The target was a bacterial TerB family tellurite resistance protein from Bacteroidales.

Target sequence: MNLDLSYKEKIAILYAIKCMMAADGTVVSQEMDLLNKICSMMHVGQNEFNQALEMQNETAVHILKDMSQDKRNLLAYFLQDMARVDGHIDDRERMYFLKLNEALKFTNLHNI

Starting nanobody, numbered sequentially like the target: EVQLVESGGGLVQAGGSLRLSCVASGITINDNNLAWYRQPPGNERDWVATISDILIIYADSVKGRFTVSRDNAKNTLYLQMNSLEPEDTATYYCWDHDNDIWGQGTLVTVSS

The two are predicted to dock like this:
């Protein structure tokens, strides 16, 4: 992936991912493994994840909306993988994804 | 072969603090995803936190009050519980998802 993410874009992406994970209430080992891979790809860790936990929703959405379509589609790819990591999509995960798609207009989706 | 042994439970007043330990053998604490779960009396087990070599992620109900840490030299995972409330009363379990191994549990009772 040859996208040049800024530090604040990385934090906003982590914010969206943690919101997807939190929607089902439990973080299972497969979700943790996928998150570890995503963090490694973005060269981020606990410090950045903690910053994402403190980020305000309005700030995160603003940053995500300002990203290029390719970056927003990368986010959609991460969210779809996270939602399906254990083979099942929770209704809360689906609703969060649909809400975020309304704001960000992803172009690389499968129906959820 | 793989064993997880929890300790540190007891009776504590609301607003108090308690630190639980989970000593692992047969695995290295950083090599596997581990989790803390709790089972309130008469209820199902609830997820508390998941920990990997990079990240620790908490359930919303315990964020800001509970902290997971580890001592790699002692192969031990800790759960520091602050600002305890009566609803935190439960048997707390350490779990290794990859081997499907649970500890025996340690009882925490939070009184008014």
């Amino acid at each position: 992936m040859n996208l040049d993410l800024s530090y604040k874009e990385k934090i906003a992406i982590l914010y969206a991912i943690k919101c997807m994970m939190a929607a089902d209430g439990t973080v299972v080992s497969q979700e943790m493994d996928l998150l570890n891979k995503i963090c490694s790809m973005m060269h981020v860790g606990q410090n950045e994840f903690n910053q994402a936990l403190e980020m305000q929703n309005e700030t995160a959405v603003h940053i995500l909306k300002d990203m290029s379509q390719d970056k927003r589609n990368l986010l959609a790819y991460f969210l779809q993988d996270m939602a399906r990591v254990d083979g099942h999509i929770d209704d809360r995960e689906r609703m969060y994804f649909l809400k975020l798609n309304e704001a960000l207009k992803f172009t690389n989706l499968h129906n959820i | 072969e793989v064993q997880l042994v929890e300790s540190g439970g007891g009776l504590v007043q609301a607003g108090g603090s308690l630190r639980l330990s989970c000593v692992a053998s047969g695995i290295t604490i950083n090599d596997n995803n581990l989790a803390w779960y709790r089972q309130p009396p008469g209820n199902e087990r609830d997820w508390v936190a998941t920990i990997s070599d990079i990240l620790i992620i908490y359930a919303d109900s315990v964020k800001g009050r509970f902290t997971v840490s580890r001592d790699n030299a002692k192969n031990t995972l800790y759960l520091q519980m602050n600002s305890l409330e009566p609803e935190d009363t439960a048997t707390y379990y350490c779990w290794d998802h990859d081997n499907d191994i649970w500890g025996q549990g340690t009882l925490v009772t939070v009184s008014s």

Every structure and binding effect here was predicted from modelled interfaces, and none was measured.

## Mutant 1: N33→D

Honestly, the N33→D mutant looked like a step backward in predicted binding. In CDR1, the binder's N33 had hydrogen-bonded to target S29 and D33 and rested against M32. The mutant could not be placed reliably. Aspartate lacks asparagine's hydrogen-bond donor, and it probably faced repulsion from the target's D33.

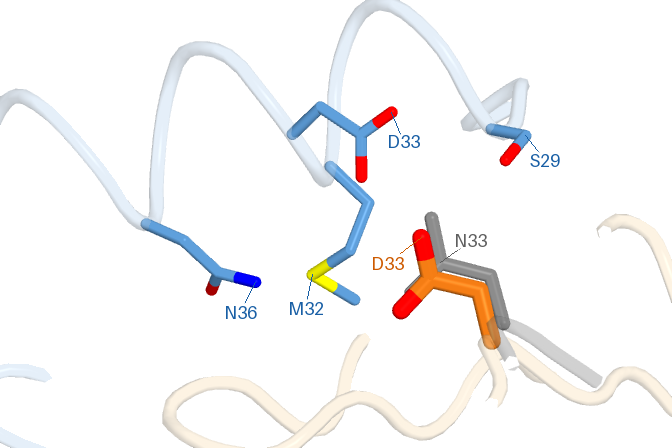
N33→D overlaid on the earlier pose near target S29, M32 and D33, with the old side chain gray, the new one orange and the target blue. Here and below, any dashes link polar atoms that lie close in one sampled model; the discussion ignores those that don't recur across predictions.

## Mutant 2: I51→A

Next came I51→A, in CDR2, which was predicted to bind more tightly than the template. Both isoleucine and alanine only grazed target M32, so the contacts didn't explain the gain. We carried A51 forward in the new template.

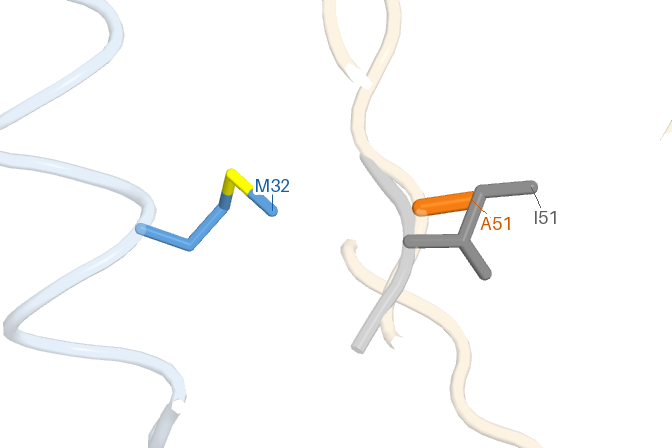
I51→A beside target M32.

## Mutant 3: S52→G, H97→L

The S52→G, H97→L variant was expected to bind about as well as the template, which stayed unchanged. Glycine gave up serine's hydrogen bond to target N36 and most of its contact with M32. In CDR3, leucine lay against target S29, as histidine had.

The backbones of binder I54 and L55 gained hydrogen bonds to N36, while binder T50 lost its bond to target V27. Gains and losses may have cancelled.

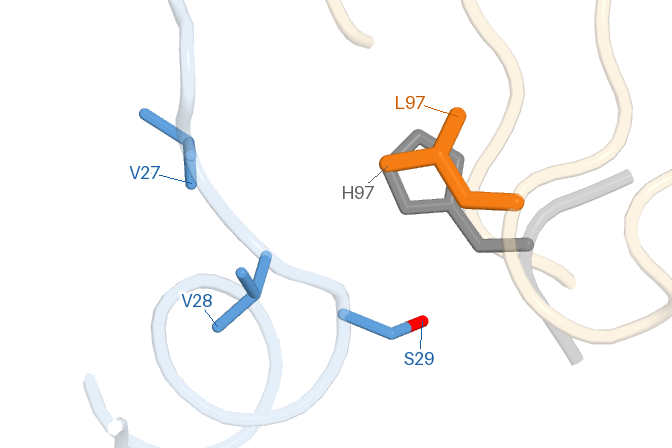
H97→L near target V27, V28 and S29.

## Mutant 4: T50→D, I54→V, L55→I

With T50→D, I54→V and L55→I, predicted binding fell far below the template's, and the pose became uncertain. These CDR2 positions had touched target M32, N36 and the patch around L35 and F49, respectively. A charge beside greasy M32 was a plausible culprit, though the swaps weren't separated.

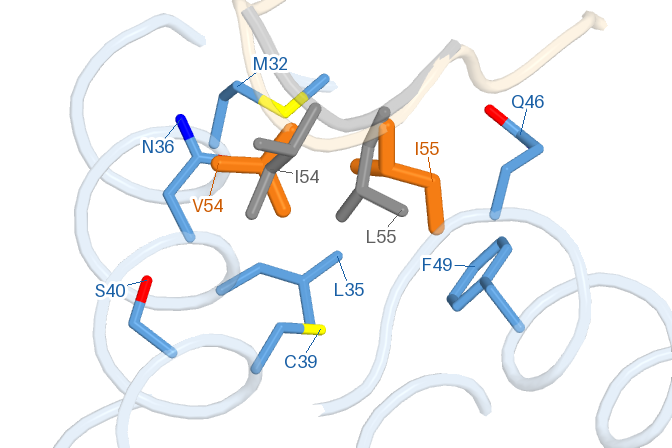
L55→I and I54→V overlaid on the earlier pose near target L35, N36 and F49.

## Mutant 5: L55→M

Against the target, the L55→M variant performed worse than the template in the predictions. Leucine had nestled among target M32, L35, Q46 and F49, whereas methionine yielded no dependable pose. Both are hydrophobic, so this patch perhaps preferred a compact, branched side chain to a long, flexible one.

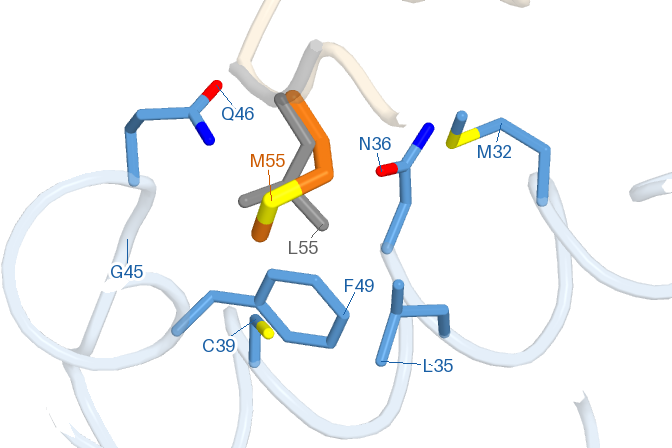
L55→M among target M32, L35, Q46 and F49.

## Mutant 6: I56→Q, D98→Y

Frankly, the I56→Q, D98→Y mutant looked like a big step backward in computed binding. Binder I56 had bonded to target Q46 through its backbone, and binder D98 to target S29, despite the like charge of target D33 nearby. Tyrosine removed that charge but added considerable bulk. With the pose unresolved, neither swap could be singled out.

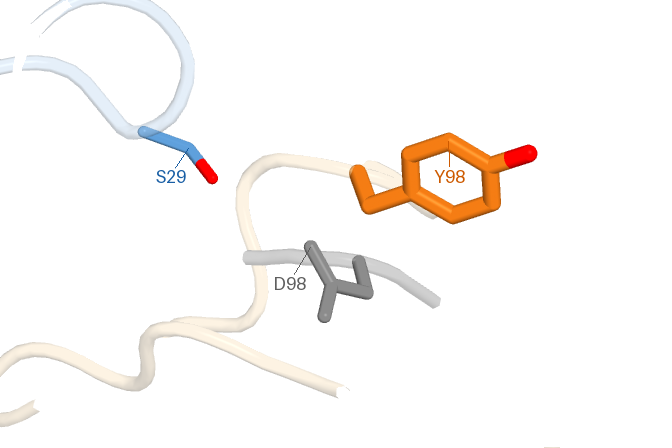
D98→Y beside target S29.

## Mutant 7: N33→R, L55→G

Then we had N33→R with L55→G, predicted to be far looser than the template and lacking a trustworthy pose. Arginine might have complemented target D33, but was probably too long to reproduce asparagine's bonds. Glycine, meanwhile, left nothing to cover target L35 and F49.

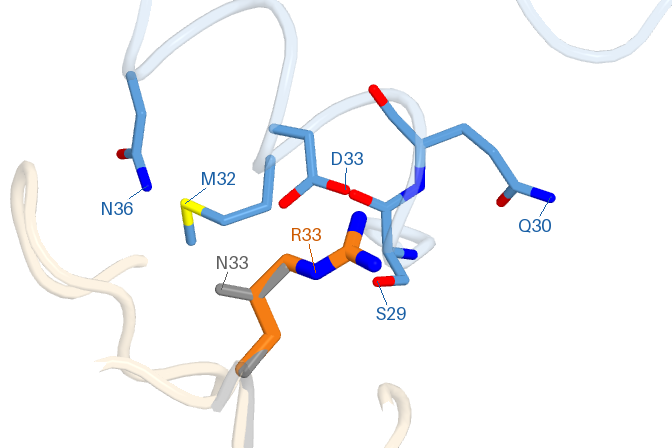
N33→R overlaid on the earlier pose near target S29, M32 and D33.

## Mutant 8: A51→L, S52→F, H97→T

The A51→L, S52→F, H97→T variant was expected to bind much less avidly than the template. Its placement was unclear, but phenylalanine may have crowded target M32 and N36, where a small serine had fitted. Leucine also restored bulk at position 51, and threonine shortened the side chain facing target S29.

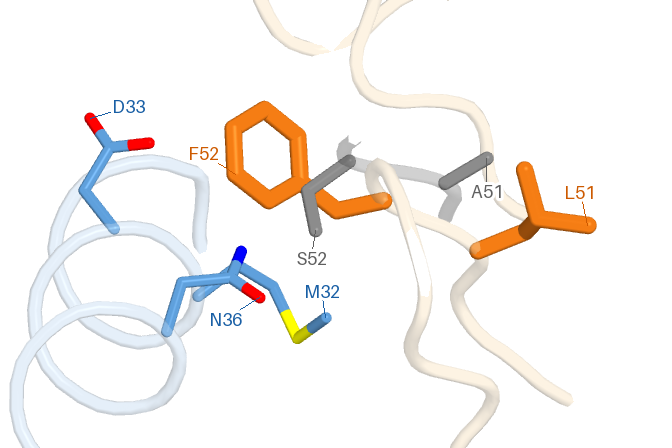
S52→F and A51→L near target M32, D33 and N36.

## Mutant 9: I54→F, I56→L

With I54→F and I56→L, the binder ranked far below the template in predicted affinity, and no convincing pose emerged. Binder I54 had leaned on target N36, where a ring may have been too large. Leucine could in principle have kept the backbone bond to target Q46, so its role was unclear.

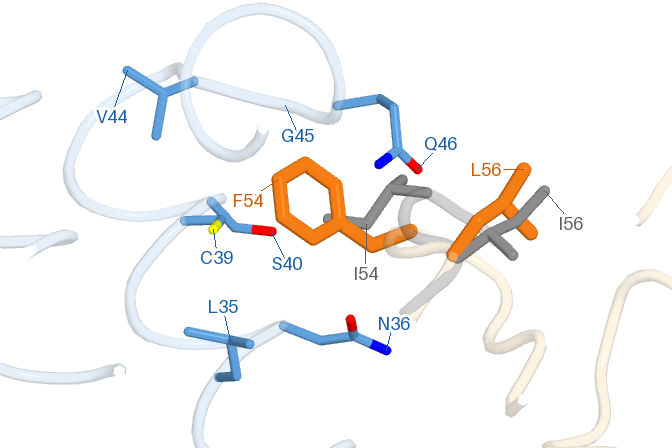
I54→F and I56→L overlaid on the earlier pose near target N36, C39 and Q46.

## Mutant 10: S52→G, L55→I, I57→L

In the predictions, the S52→G, L55→I, I57→L variant outperformed the template, and it became the new one. Binder I55 kept target L35 and F49, traded M32 and Q46 for C39 and G45, and bonded to N36 through its backbone. Binder L57 covered target V27, M32 and F49, as isoleucine had.

Much of mutant 3's rearrangement recurred: binder G52 only brushed the target, I54's backbone bonded to target N36, and T50 lost its bond to target V27. Glycine may have let CDR2 settle against the helix, though credit belonged to the three swaps together.

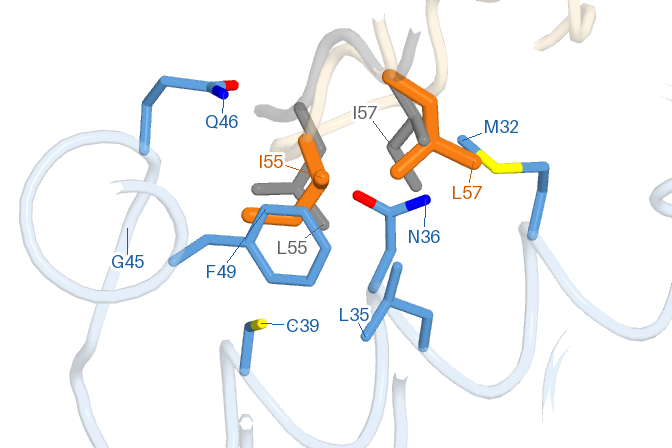
L55→I and I57→L near target M32, L35, C39 and F49.

## Mutant 11: G52→A, D53→S, I56→P

Honestly, the G52→A, D53→S, I56→P mutant looked like a major setback for predicted binding, with no settled pose. Alanine added bulk near target M32, and serine replaced an aspartate that had touched target N36. Proline restricts the backbone and lacks an amide hydrogen, so it may have disrupted the bond to target Q46.

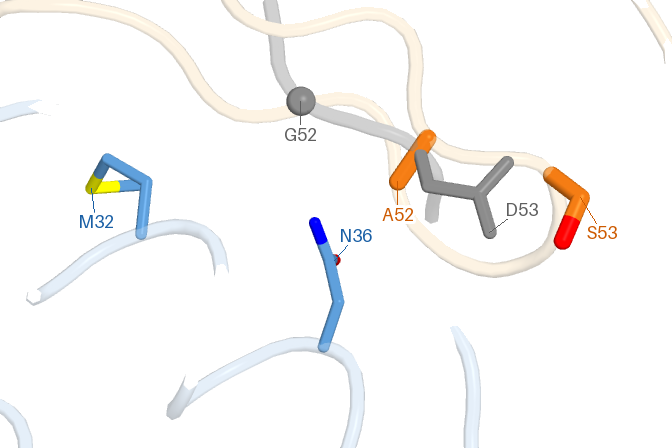
G52→A and D53→S near target M32 and N36.

## Mutant 12: G52→Q, D53→Y, I55→F

Next were G52→Q, D53→Y and I55→F, together predicted to be much looser than the template. All three enlarged residues facing the target helix that carries L35, N36 and C39. The extra bulk plausibly kept the CDR2 backbone away from N36, although the pose was too doubtful to tell.

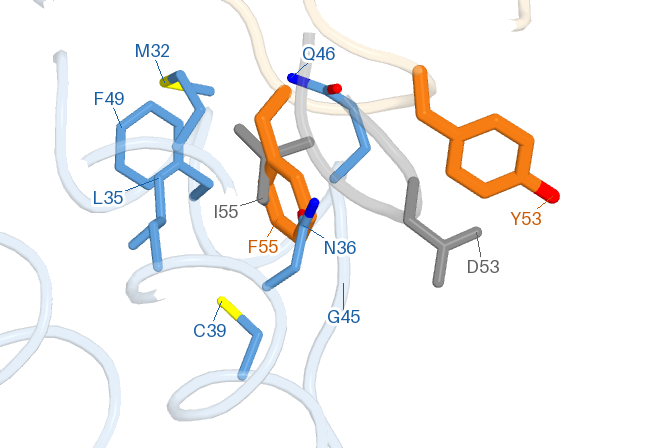
I55→F and D53→Y near target L35, N36, C39 and F49.

## Mutant 13: T50→E, H97→Y

The T50→E, H97→Y variant was expected to bind far more weakly than the template, and could not be positioned with confidence. Binder T50 had touched target M32, and H97 had touched V28 and S29. As in mutant 4, an acid beside M32 was suspect, but the larger ring could also have contributed.

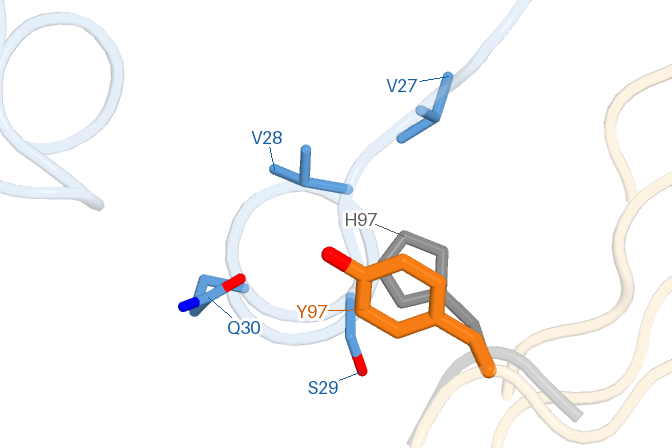
H97→Y near target V27, V28 and S29.

## Mutant 14: T50→G, D53→G, I55→T

With T50→G, D53→G and I55→T, computed binding dropped far below the template's, and the pose was unreliable. The glycines removed side chains that had met target M32 and N36, and may have loosened the loop. Threonine kept isoleucine's branching but offered a hydroxyl to the greasy L35, C39 and F49 patch.

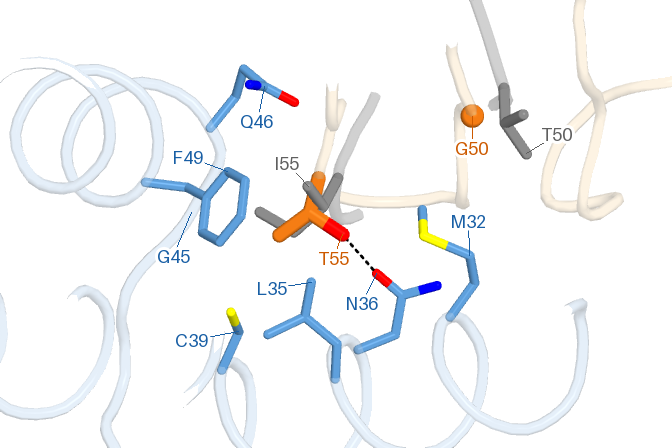
I55→T and T50→G near target M32, L35, C39 and F49.

## Mutant 15: N33→D, I54→K, L57→M

Against the target, the N33→D, I54→K, L57→M variant fared far worse than the template in the predictions, leaving no credible pose. N33→D had already been unfavorable alone. Lysine added a charge where isoleucine had covered target N36, C39 and S40, and methionine replaced the branched side chain over V27, M32 and F49.

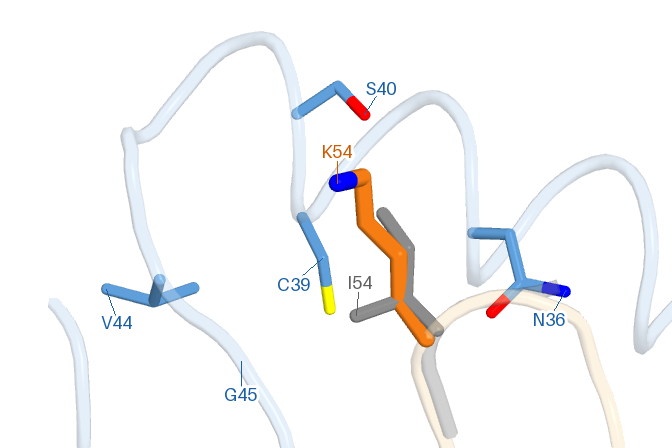
I54→K near target N36, C39 and S40.

## Mutant 16: N33→V, L57→G

Frankly, the N33→V, L57→G mutant looked like a long step backward in modelled affinity. Valine's side chain could not hydrogen-bond to target S29 or D33, and glycine could not cover V27, M32 and F49. The binder, now hard to place, had probably lost a polar and a hydrophobic anchor together.

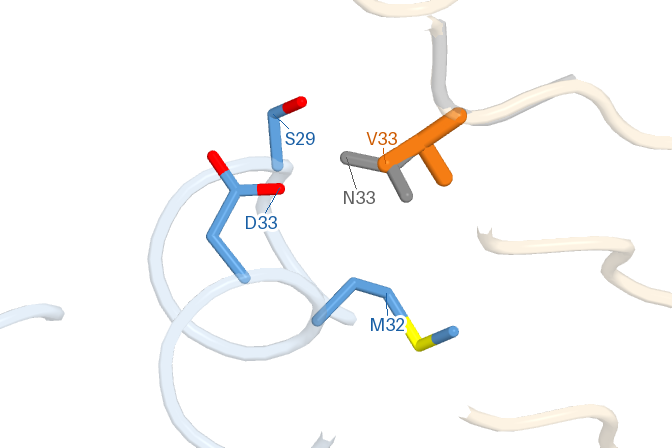
N33→V overlaid on the earlier pose near target S29, M32 and D33.

## Mutant 17: T50→I, L57→Y, H97→L

Then came T50→I, L57→Y and H97→L, predicted to be far looser than the template. Binder I50 gained target V27, but Y57 lost M32 and L97 lost V28. Binder N33 also slipped off M32, and framework W47 left target D24 and G25. The bulkier residues at 50 and 57 may have disturbed the fit around M32.

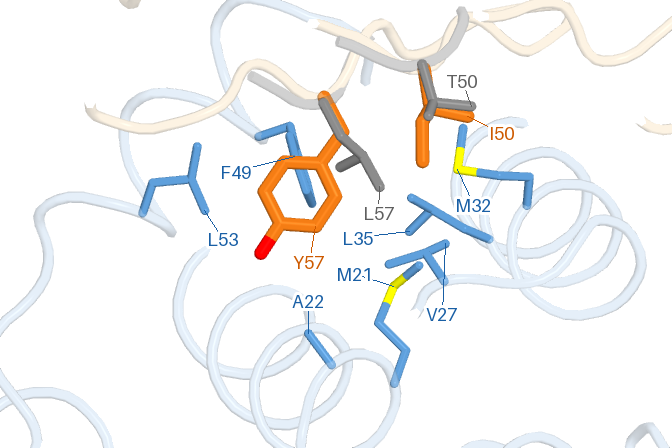
L57→Y and T50→I near target V27, M32 and F49.

## Mutant 18: H97→L, D100→K

The H97→L, D100→K variant was expected to bind more avidly than the template, and both swaps were kept. Leucine stayed against target S29 but lost V28, while neither aspartate nor lysine at position 100 touched the target consistently. The contacts didn't account for the gain, and neither swap was tested alone.

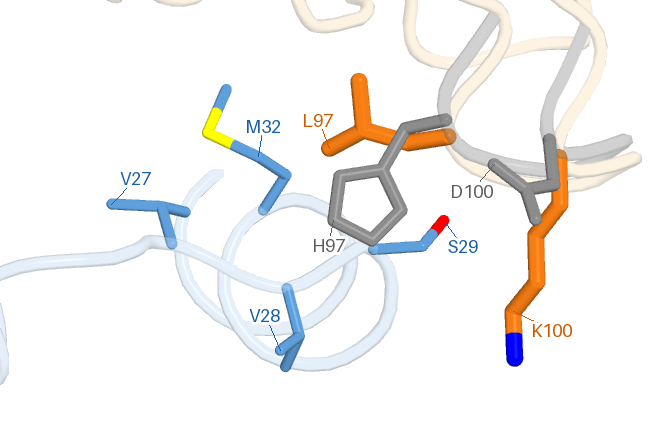
H97→L and D100→K, with target V27, V28, S29 and M32.

## What the predictions favored

Mutant 18 was the best design overall, with a confidently modelled interface and far better predicted binding than the start. It carried I51→A, S52→G, L55→I, I57→L, H97→L and D100→K.

Final sequence: EVQLVESGGGLVQAGGSLRLSCVASGITINDNNLAWYRQPPGNERDWVATAGDIIILYADSVKGRFTVSRDNAKNTLYLQMNSLEPEDTATYYCWDLDNKIWGQGTLVTVSS

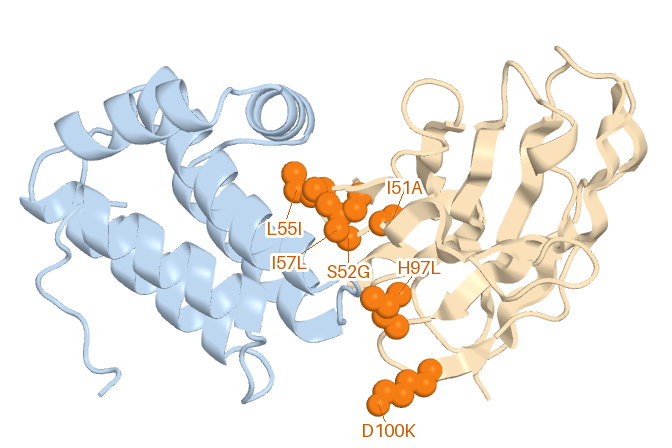
The final complex, with the target pale blue, the binder pale orange and the changed side chains as orange spheres.

The predictions favored a CDR2 with branched hydrophobic side chains: I54 over target N36, C39 and S40, I55 over L35, C39 and F49, and L57 over V27, M32 and F49. They favored small residues at binder 51 and 52, and backbone hydrogen bonds from binder 54 and 55 to target N36, and from 56 to Q46. At the polar edge, binder N33 supplied a neutral amide for target S29 and D33, while binder D98 and L97 also met S29.

The clearest things to avoid were aspartate at binder 33 and methionine at 55, each unfavorable alone. Judging only from combined swaps, the predictions also discouraged acids at 50, proline at 56, aromatic rings in CDR2, and stripping the hydrophobic side chains from 55 or 57.